Single substitutions in a nanobody designed against ribonuclease VapC

The starting design was a nanobody (VHH) of 118 residues, modelled with all three of its CDR loops against a largely helical surface of ribonuclease VapC. The structures and the effects on binding described here were computed rather than measured, and they may be mistaken. Residues are numbered sequentially along each chain, without an antibody numbering scheme.

Target sequence: MPAIDTNVLVRYLIADDRKQFETAKQFIEEAITNEALFIPVSVSVELEWVLRSLYEVKKAMIITTFNRLLEAREIEFQEESAIEIALSLYADNNADFADCLHIASAQTQGRVPLVTLDRKASRIEGAKLLV

Starting nanobody sequence: EVQLVESGGGVVQPGRSLRLSCAASGFTFGFSSMHWVRQAPGKGLEWIGNINVVGMTDYNPSLKSLVTISRDDSTNTLYLQMNSLRAEDTAIYYCAREDDYTVELGYWGKGTLVTVSS

The two are predicted to dock like this:
Amino acid sequence: MPAIDTNVLVRYLIADDRKQFETAKQFIEEAITNEALFIPVSVSVELEWVLRSLYEVKKAMIITTFNRLLEAREIEFQEESAIEIALSLYADNNADFADCLHIASAQTQGRVPLVTLDRKASRIEGAKLLV
Amino acid sequence: EVQLVESGGGVVQPGRSLRLSCAASGFTFGFSSMHWVRQAPGKGLEWIGNINVVGMTDYNPSLKSLVTISRDDSTNTLYLQMNSLRAEDTAIYYCAREDDYTVELGYWGKGTLVTVSS
Repeated sequence: MPAIDTNVLVRYLIADDRKQFETAKQFIEEAITNEALFIPVSVSVELEWVLRSLYEVKKAMIITTFNRLLEAREIEFQEESAIEIALSLYADNNADFADCLHIASAQTQGRVPLVTLDRKASRIEGAKLLV
Repeated sequence: EVQLVESGGGVVQPGRSLRLSCAASGFTFGFSSMHWVRQAPGKGLEWIGNINVVGMTDYNPSLKSLVTISRDDSTNTLYLQMNSLRAEDTAIYYCAREDDYTVELGYWGKGTLVTVSS
């Protein structure tokens, strides 16, 4: 079960470079046919940042894209439970995805509260503002 | 089996708007870039645009101000919104999907006819 880097996912999802998209598409579809693909948690964080910051993809569509990837049987996320919780927190709050994932990871490990200087993140259950 | 079924075509007056639909089945719609293509009478195929997996669109520059492509992944439906229709927009409109392993358009619907008549 191969792992996949952010760049390959971005080329496949965005399809803005025809040559690189064809290469990514061929790899992903062959890998899915033969075995599952693994998405490291660090790639999940970077993917959200790239979609939002470089491609200006709206929050709702980012959430939809992750949910589609999570629904694919041939795709396995590292810390999948934390990713699912983070997407729910992200949908319902003004904190960015990375903060939502930090809180979700702390929750799934029983290590709350997450101590933060970010006021938006501190309003989420499981986070605490450092004063 | 991949199936693409266009609908919403018909006769419309110039200056009006029309929305076409494409119902997709037999593949994972949410992981596919989708395309609209048209063919006017006696003309070749003209690419209208595409929409990628994350909802970003790319359009034929000559049509960019007249069309909007959208997708609804919950109903596996692709849409084409056309505004300010002109007689030259009379064509058969196709939705299309790329081949499994290439970027070539290998799966096509039967098309829906749009006639713009003054």

In CDR1, Phe31 lay against target Arg68, Leu69 and Ala72, and its backbone formed a hydrogen bond to target Tyr12. In CDR2, Asn52 and Val53 rested on target Ile14 and Leu13, respectively, and hydrogen-bonded to their backbone. Binder Val54 touched target Val57 and Thr65, binder Met56 touched target Tyr55, and framework Asp73 reached target Arg68. In CDR3, Glu98, Asp99, Tyr101 and Val103 met a helical stretch of the target running from Arg18 to Glu29. Each variant carried one substitution in the nanobody and was compared with the reference, meaning the best design up to that point.

V54E was predicted to weaken binding relative to the starting design. The valine had sat against target Val57 and Thr65, whereas the glutamate variant could not be placed on the target with confidence. A likely reason is the cost of moving a charged group out of water and into mostly nonpolar surroundings.

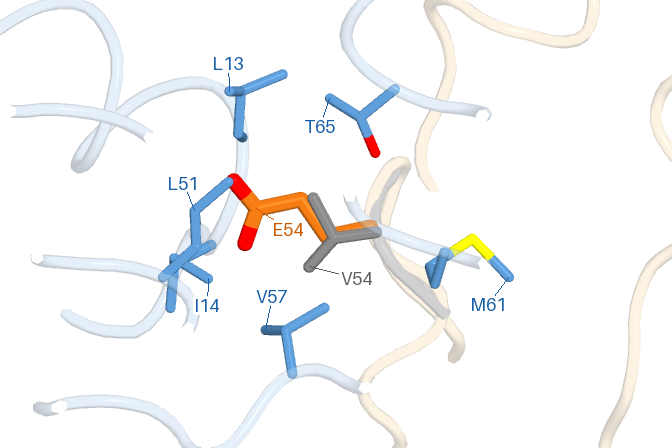
V54E laid onto the reference pose, with the old side chain in gray, the new one in orange and target residues, including Leu51, Val57 and Thr65, in blue. Only one of the repeated predictions is pictured each time, with dashes for its possible hydrogen bonds; the text goes by what most predictions agree on, which may be fewer bonds.

With G30D, predicted binding was essentially unchanged, and the substitution was not kept. The glycine had only grazed target Arg68, while the aspartate lay against it. That arginine also gained a salt bridge with binder Asp73, but binder Val53 lost its backbone hydrogen bond with target Leu13, and binder Val54 left target Val57. The gains and losses may have cancelled.

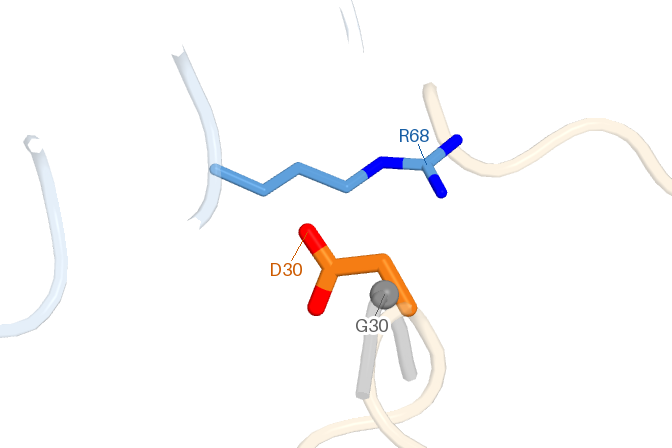
G30D beside target Arg68.

Y101W came out about level with the reference, which stayed in place. The tyrosine had contacted target Glu29, and the tryptophan leaned on target Arg18 instead. Binder Asp99 exchanged its backbone hydrogen bond to target Lys25 for a salt bridge, while binder Val103 lost contact with target Phe21 and Glu22. CDR3 thus appeared able to take up another arrangement of similar worth.

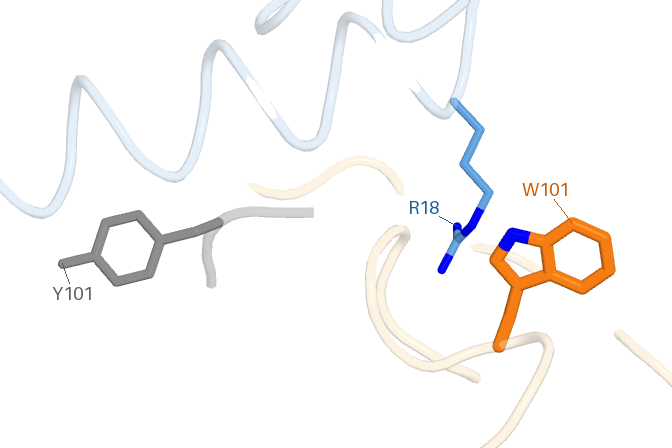
Y101W near target Arg18, with the reference nanobody laid onto the variant's pose.

V103R was predicted to destabilize the complex. The valine had fitted against target Arg18, Phe21 and Glu22, and no reliable binding geometry emerged with arginine. Although an arginine could in principle pair with Glu22, its length and its proximity to the positive Arg18 probably made it a poor replacement for a compact nonpolar group.

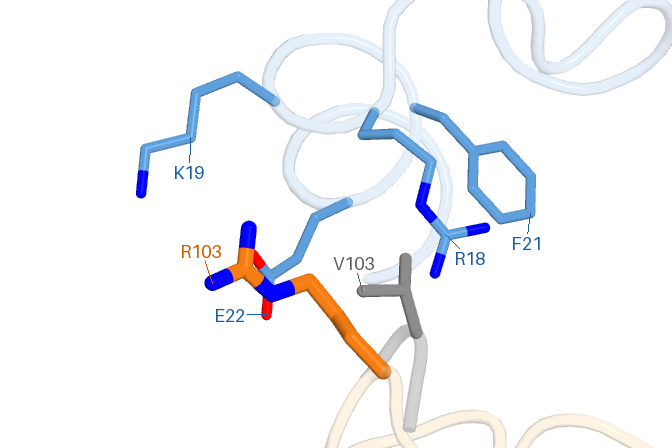
V103R laid onto the reference pose, with target Arg18, Lys19, Phe21 and Glu22.

F31Y came out behind in the prediction. The phenylalanine ring had been in contact with target Arg68, Leu69 and Ala72, but the position of the tyrosine variant on the target was uncertain. Tyrosine differs only by a hydroxyl at the tip of the ring, which suggests that the site had little room for extra length or no partner for a polar group.

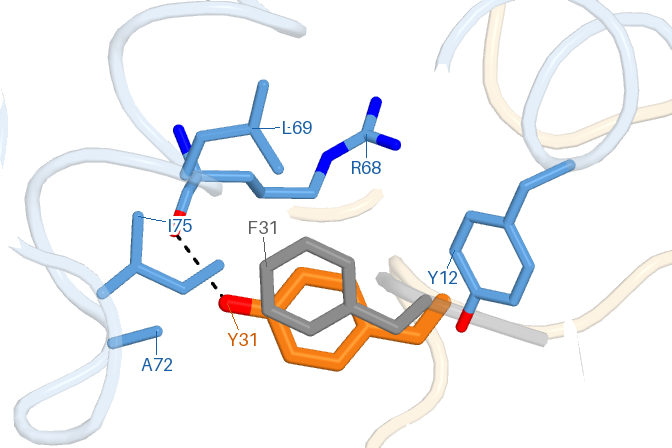
F31Y among target Tyr12, Arg68, Leu69, Ala72 and Ile75.

F31L was predicted to strengthen binding greatly, and this variant became the reference. Leucine preserved the backbone hydrogen bond to target Tyr12 and the contacts with target Arg68 and Leu69, giving up the one with Ala72. The contacts alone did not explain so large a gain. Taken with the tyrosine result, it suggests that a smaller, more flexible hydrophobic side chain fitted this site more comfortably than an aromatic ring.

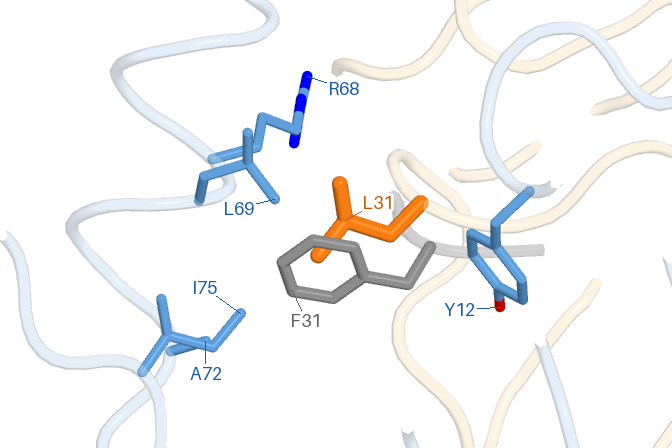
F31L among target Tyr12, Arg68, Leu69, Ala72 and Ile75.

On the new Leu31 background, M56W sharply reduced predicted binding. The methionine had rested on target Tyr55, and the tryptophan variant yielded no trustworthy model of the complex. Methionine is slender and can bend to follow a surface, so the rigid, bulky indole may simply have been too large here.

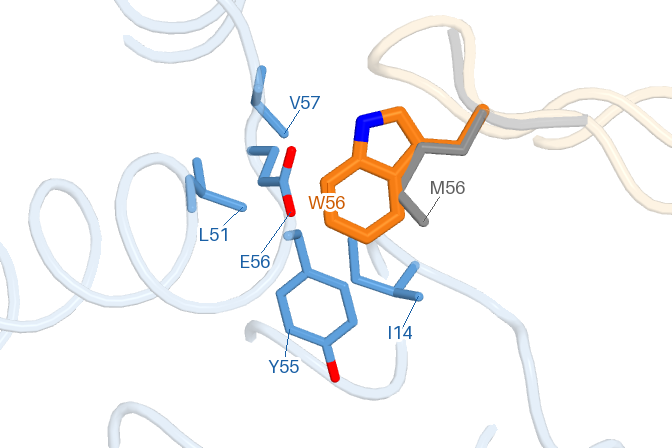
M56W laid onto the reference pose, with target residues including Ile14, Tyr55 and Val57.

D99W was expected to hurt binding. In the reference, the aspartate touched target Lys25 and hydrogen-bonded to it through the backbone, while lying near the similarly negative target Glu29. Tryptophan lost these contacts and merely brushed target Arg18, and binder Glu98 ended up near another negative residue, target Glu22. Any benefit from removing the aspartate's charge was apparently outweighed by this rearrangement.

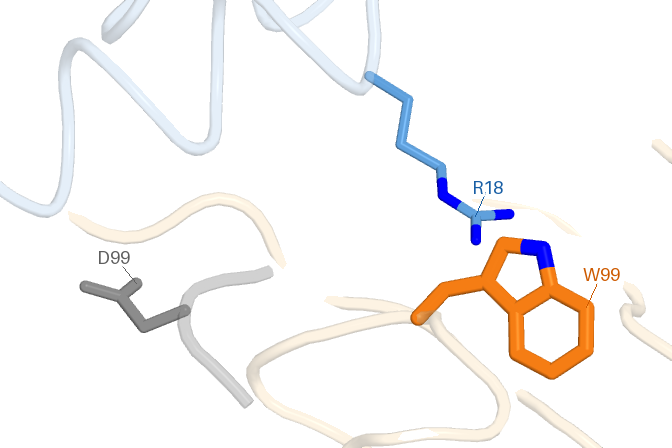
D99W near target Arg18, with the reference nanobody laid onto the variant's pose.

S33V fell far behind the reference in the prediction. The serine had made only glancing contact with target Tyr12, Leu13 and Ala15, and the valine made equally light contact with Ala15 and Phe21. Elsewhere, binder Asp99 lost its backbone hydrogen bond to target Lys25. These small changes did not fully account for the large effect, although a branched side chain might have disturbed the neighbouring CDR3 loop.

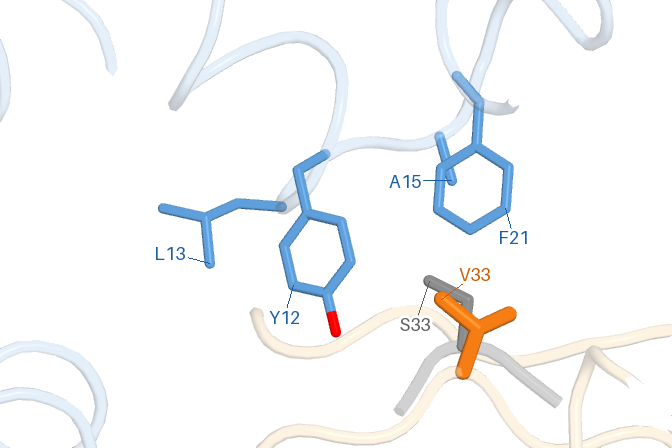
S33V with target Tyr12, Leu13, Ala15 and Phe21.

For Y101S, predicted binding was reduced. In the Leu31 reference the tyrosine only skimmed target Arg18, whereas the serine formed a backbone hydrogen bond to target Gln26. Binder Asp100 also gained a backbone hydrogen bond to target Lys25, but binder Val54 lost its contact with target Leu51. The contacts gave no clear explanation. Since tryptophan had been tolerated earlier, a large aromatic residue here may help support the shape of the loop.

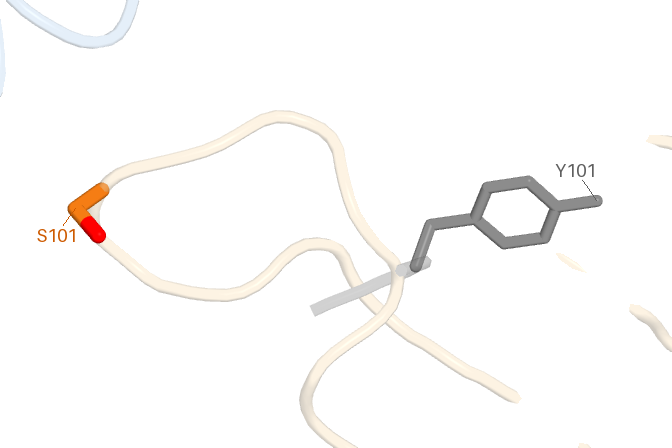
Y101S with the reference nanobody laid onto the variant's pose and no target residue near enough to be drawn.

V54L was predicted to destabilize the complex severely. The valine lay against target Leu51 and Val57 in the reference, and the leucine variant had no dependable placement. Leucine is also hydrophobic, so nonpolar character alone was evidently insufficient. Both leucine and glutamate reach farther than valine, which points to a shallow site suited to a short side chain.

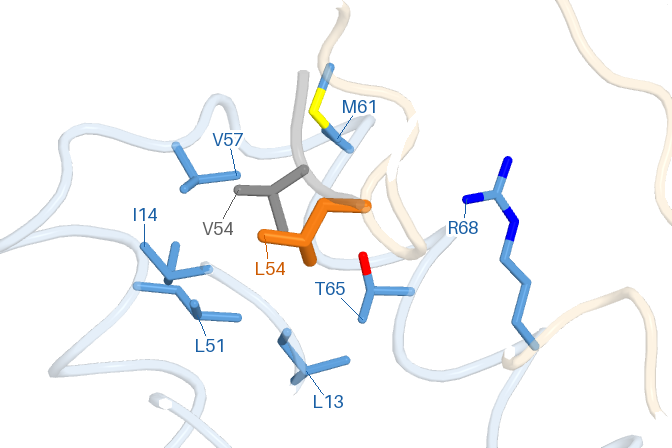
V54L with surrounding target residues, including Leu51, Val57, Met61 and Thr65.

V53E was expected to hurt binding badly. The valine had nestled against target Leu13, with a hydrogen bond joining the two backbones, and the glutamate variant gave no convincing bound arrangement. A carboxylate pressed against a leucine would lose its contact with water and gain little in return, and it might also pull the paired backbones apart.

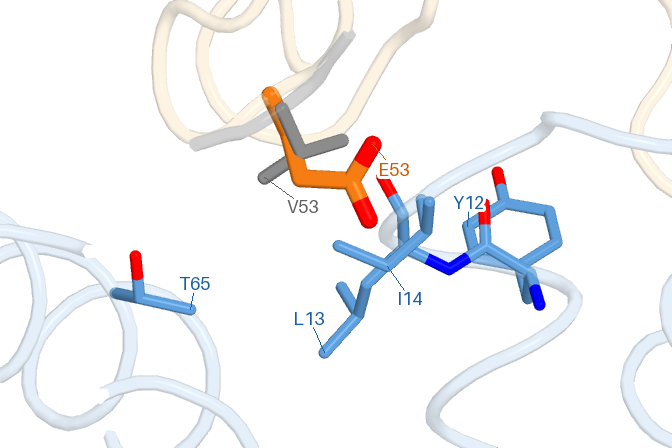
V53E laid onto the reference pose, with target Tyr12, Leu13, Ile14 and Thr65.

V53L came out behind in the prediction, though by less than the glutamate. Leucine retained both interactions with target Leu13 and added contact with target Tyr12 and a backbone hydrogen bond to target Arg68. However, binder Leu31 lost contact with Arg68, and binder Glu98 parted from target Phe21 and Arg18, whose salt bridge passed to binder Glu104. The larger side chain seemed to gain local contacts at the expense of the fit of the other loops.

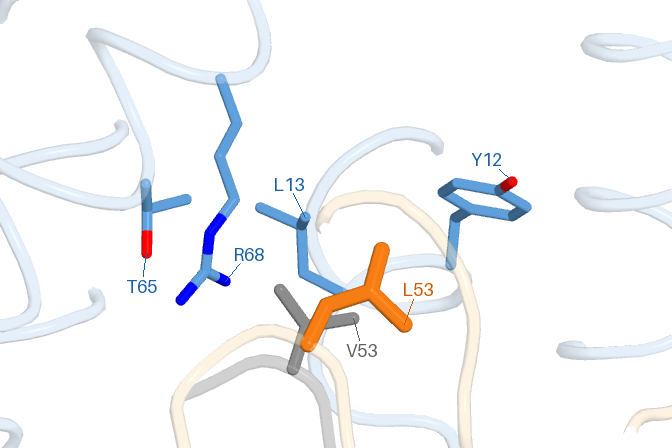
V53L with target Tyr12, Leu13, Thr65 and Arg68.

E98F was predicted to weaken binding substantially. The glutamate had formed a salt bridge with target Arg18 while lying along target Ala15 and Phe21. With phenylalanine, the complex could not be modelled reliably. The ring could not replace the charge pairing and was perhaps too broad for the space, despite having an aromatic neighbour on the target.

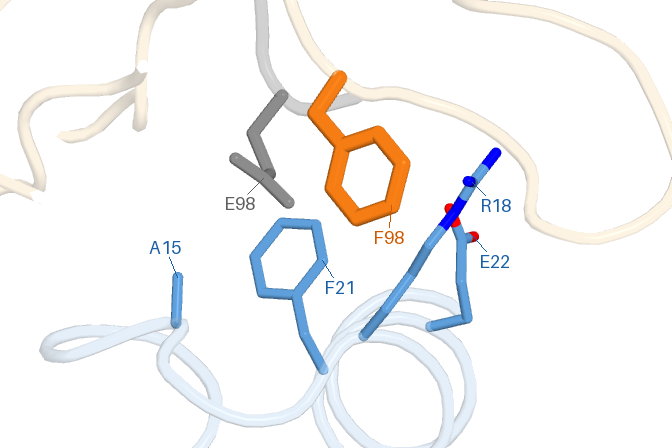
E98F with target Ala15, Arg18, Phe21 and Glu22.

D99G improved predicted binding and was carried forward alongside F31L. Glycine kept the backbone hydrogen bond to target Lys25 while removing the negative charge near target Glu29. Binder Tyr101 gained contact with target Gln26, including a backbone hydrogen bond, although binder Arg97 now lay near the similarly positive Lys25. Tryptophan had also removed the charge, so the advantage of glycine probably lay in doing so without adding bulk or losing the backbone interaction.

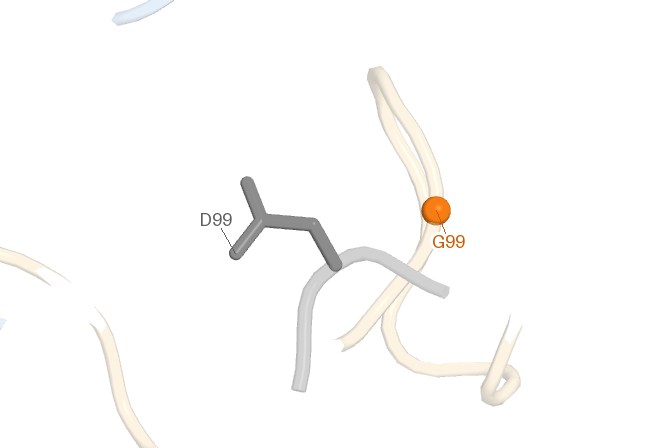
D99G with the earlier nanobody laid onto the variant's pose and no target residue near enough to be drawn.

N52F came out far behind the F31L+D99G reference in the prediction. The asparagine had touched target Ile14 and hydrogen-bonded to its backbone, which a phenylalanine side chain cannot do, and the ring settled on target Ala15 instead. Binder Val54 and Met56 gained contact with Ile14, but the backbone hydrogen bonds from binder Val53 to target Leu13 and from binder Asp73 to target Arg68 disappeared. The asparagine therefore seemed to hold CDR2 in register with the target.

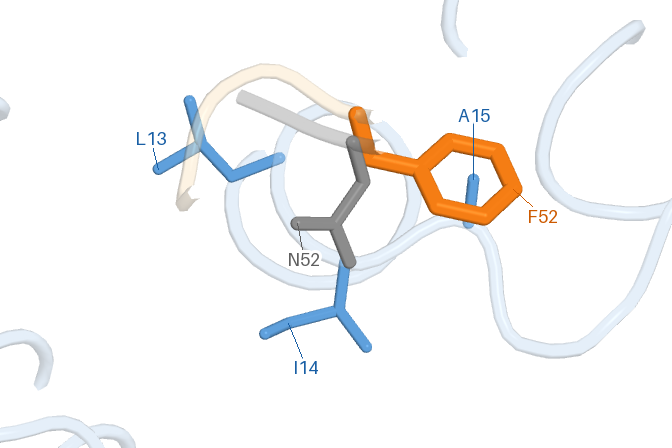
N52F with target Leu13, Ile14 and Ala15.

G55D was predicted to stabilize the complex and was added to the reference. The glycine had made no consistent contact, whereas the aspartate lay against target Met61 and formed a salt bridge with target Arg68. That arginine also gained a hydrogen bond with the backbone of binder Val53, and its link to binder Asp73 changed from a backbone hydrogen bond to a salt bridge. The added charge pairing plausibly outweighed both the approach of binder Arg71 to Arg68 and the lost contact between binder Val54 and target Val57.

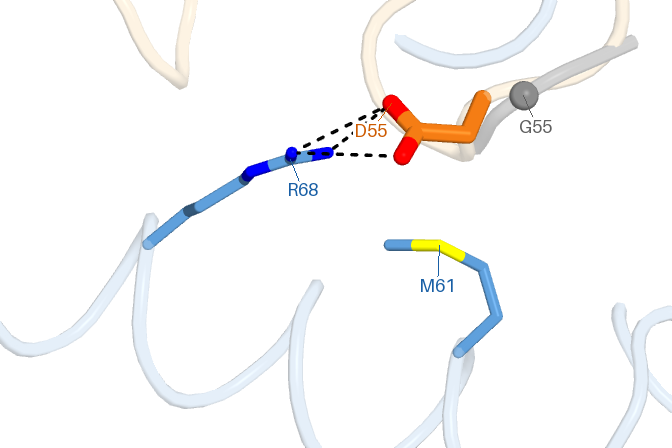
G55D with target Met61 and Arg68.

G30L reduced predicted binding relative to F31L+G55D+D99G. Where the glycine had scarcely reached target Arg68, the leucine lay against both Arg68 and Glu71 of the target, so the added contact did not explain the loss. A nonpolar side chain may have been poorly suited to these charged neighbours, which would be consistent with the earlier tolerance of aspartate.

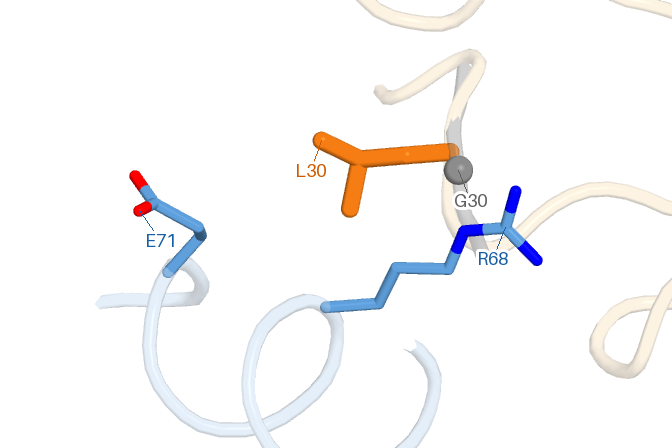
G30L with target Arg68 and Glu71.

The best design overall was F31L+G55D+D99G, which came out far ahead of the starting design in the prediction and had a confidently modelled interface.

Final nanobody sequence: EVQLVESGGGVVQPGRSLRLSCAASGFTFGLSSMHWVRQAPGKGLEWIGNINVVDMTDYNPSLKSLVTISRDDSTNTLYLQMNSLRAEDTAIYYCAREGDYTVELGYWGKGTLVTVSS

In this complex, CDR1 and CDR2 held target residues Tyr12 to Ile14 through hydrogen bonds and, together with framework Asp73, surrounded target Arg68. CDR3 followed the target helix, with Tyr101 against target Gln26, Glu29 and Glu30 and hydrogen-bonded to Thr33. Binder Thr102 formed hydrogen bonds to target Glu22 and Lys25, binder Glu98 and Val103 both touched target Phe21, and binder Glu104 supplied the salt bridge to target Arg18.

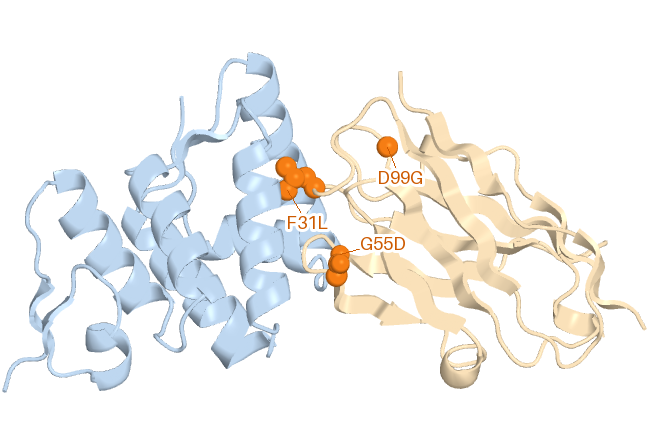
The whole final complex, with the target in pale blue, the nanobody in pale orange and the side chains that differ from the start as orange spheres.

Overall, the predictions favored a binder that met the nonpolar patches of VapC with hydrophobic side chains of modest size: leucine at position 31, valine at 53, 54 and 103, and methionine at 56. They also favored specific polar partners, namely Asn52 for the backbone of target Ile14, an aspartate at 55 for target Arg68, and a CDR3 glutamate within reach of target Arg18. Small residues were preferred at binder positions 33 and 99, and an aromatic residue at 101. The changes to avoid, as predicted, were charged residues at 53, 54 or 103, larger side chains at the closely fitted positions 31, 33, 53, 54 and 56, aromatic rings at 52, 98 or 99, and a bulky nonpolar group at 30.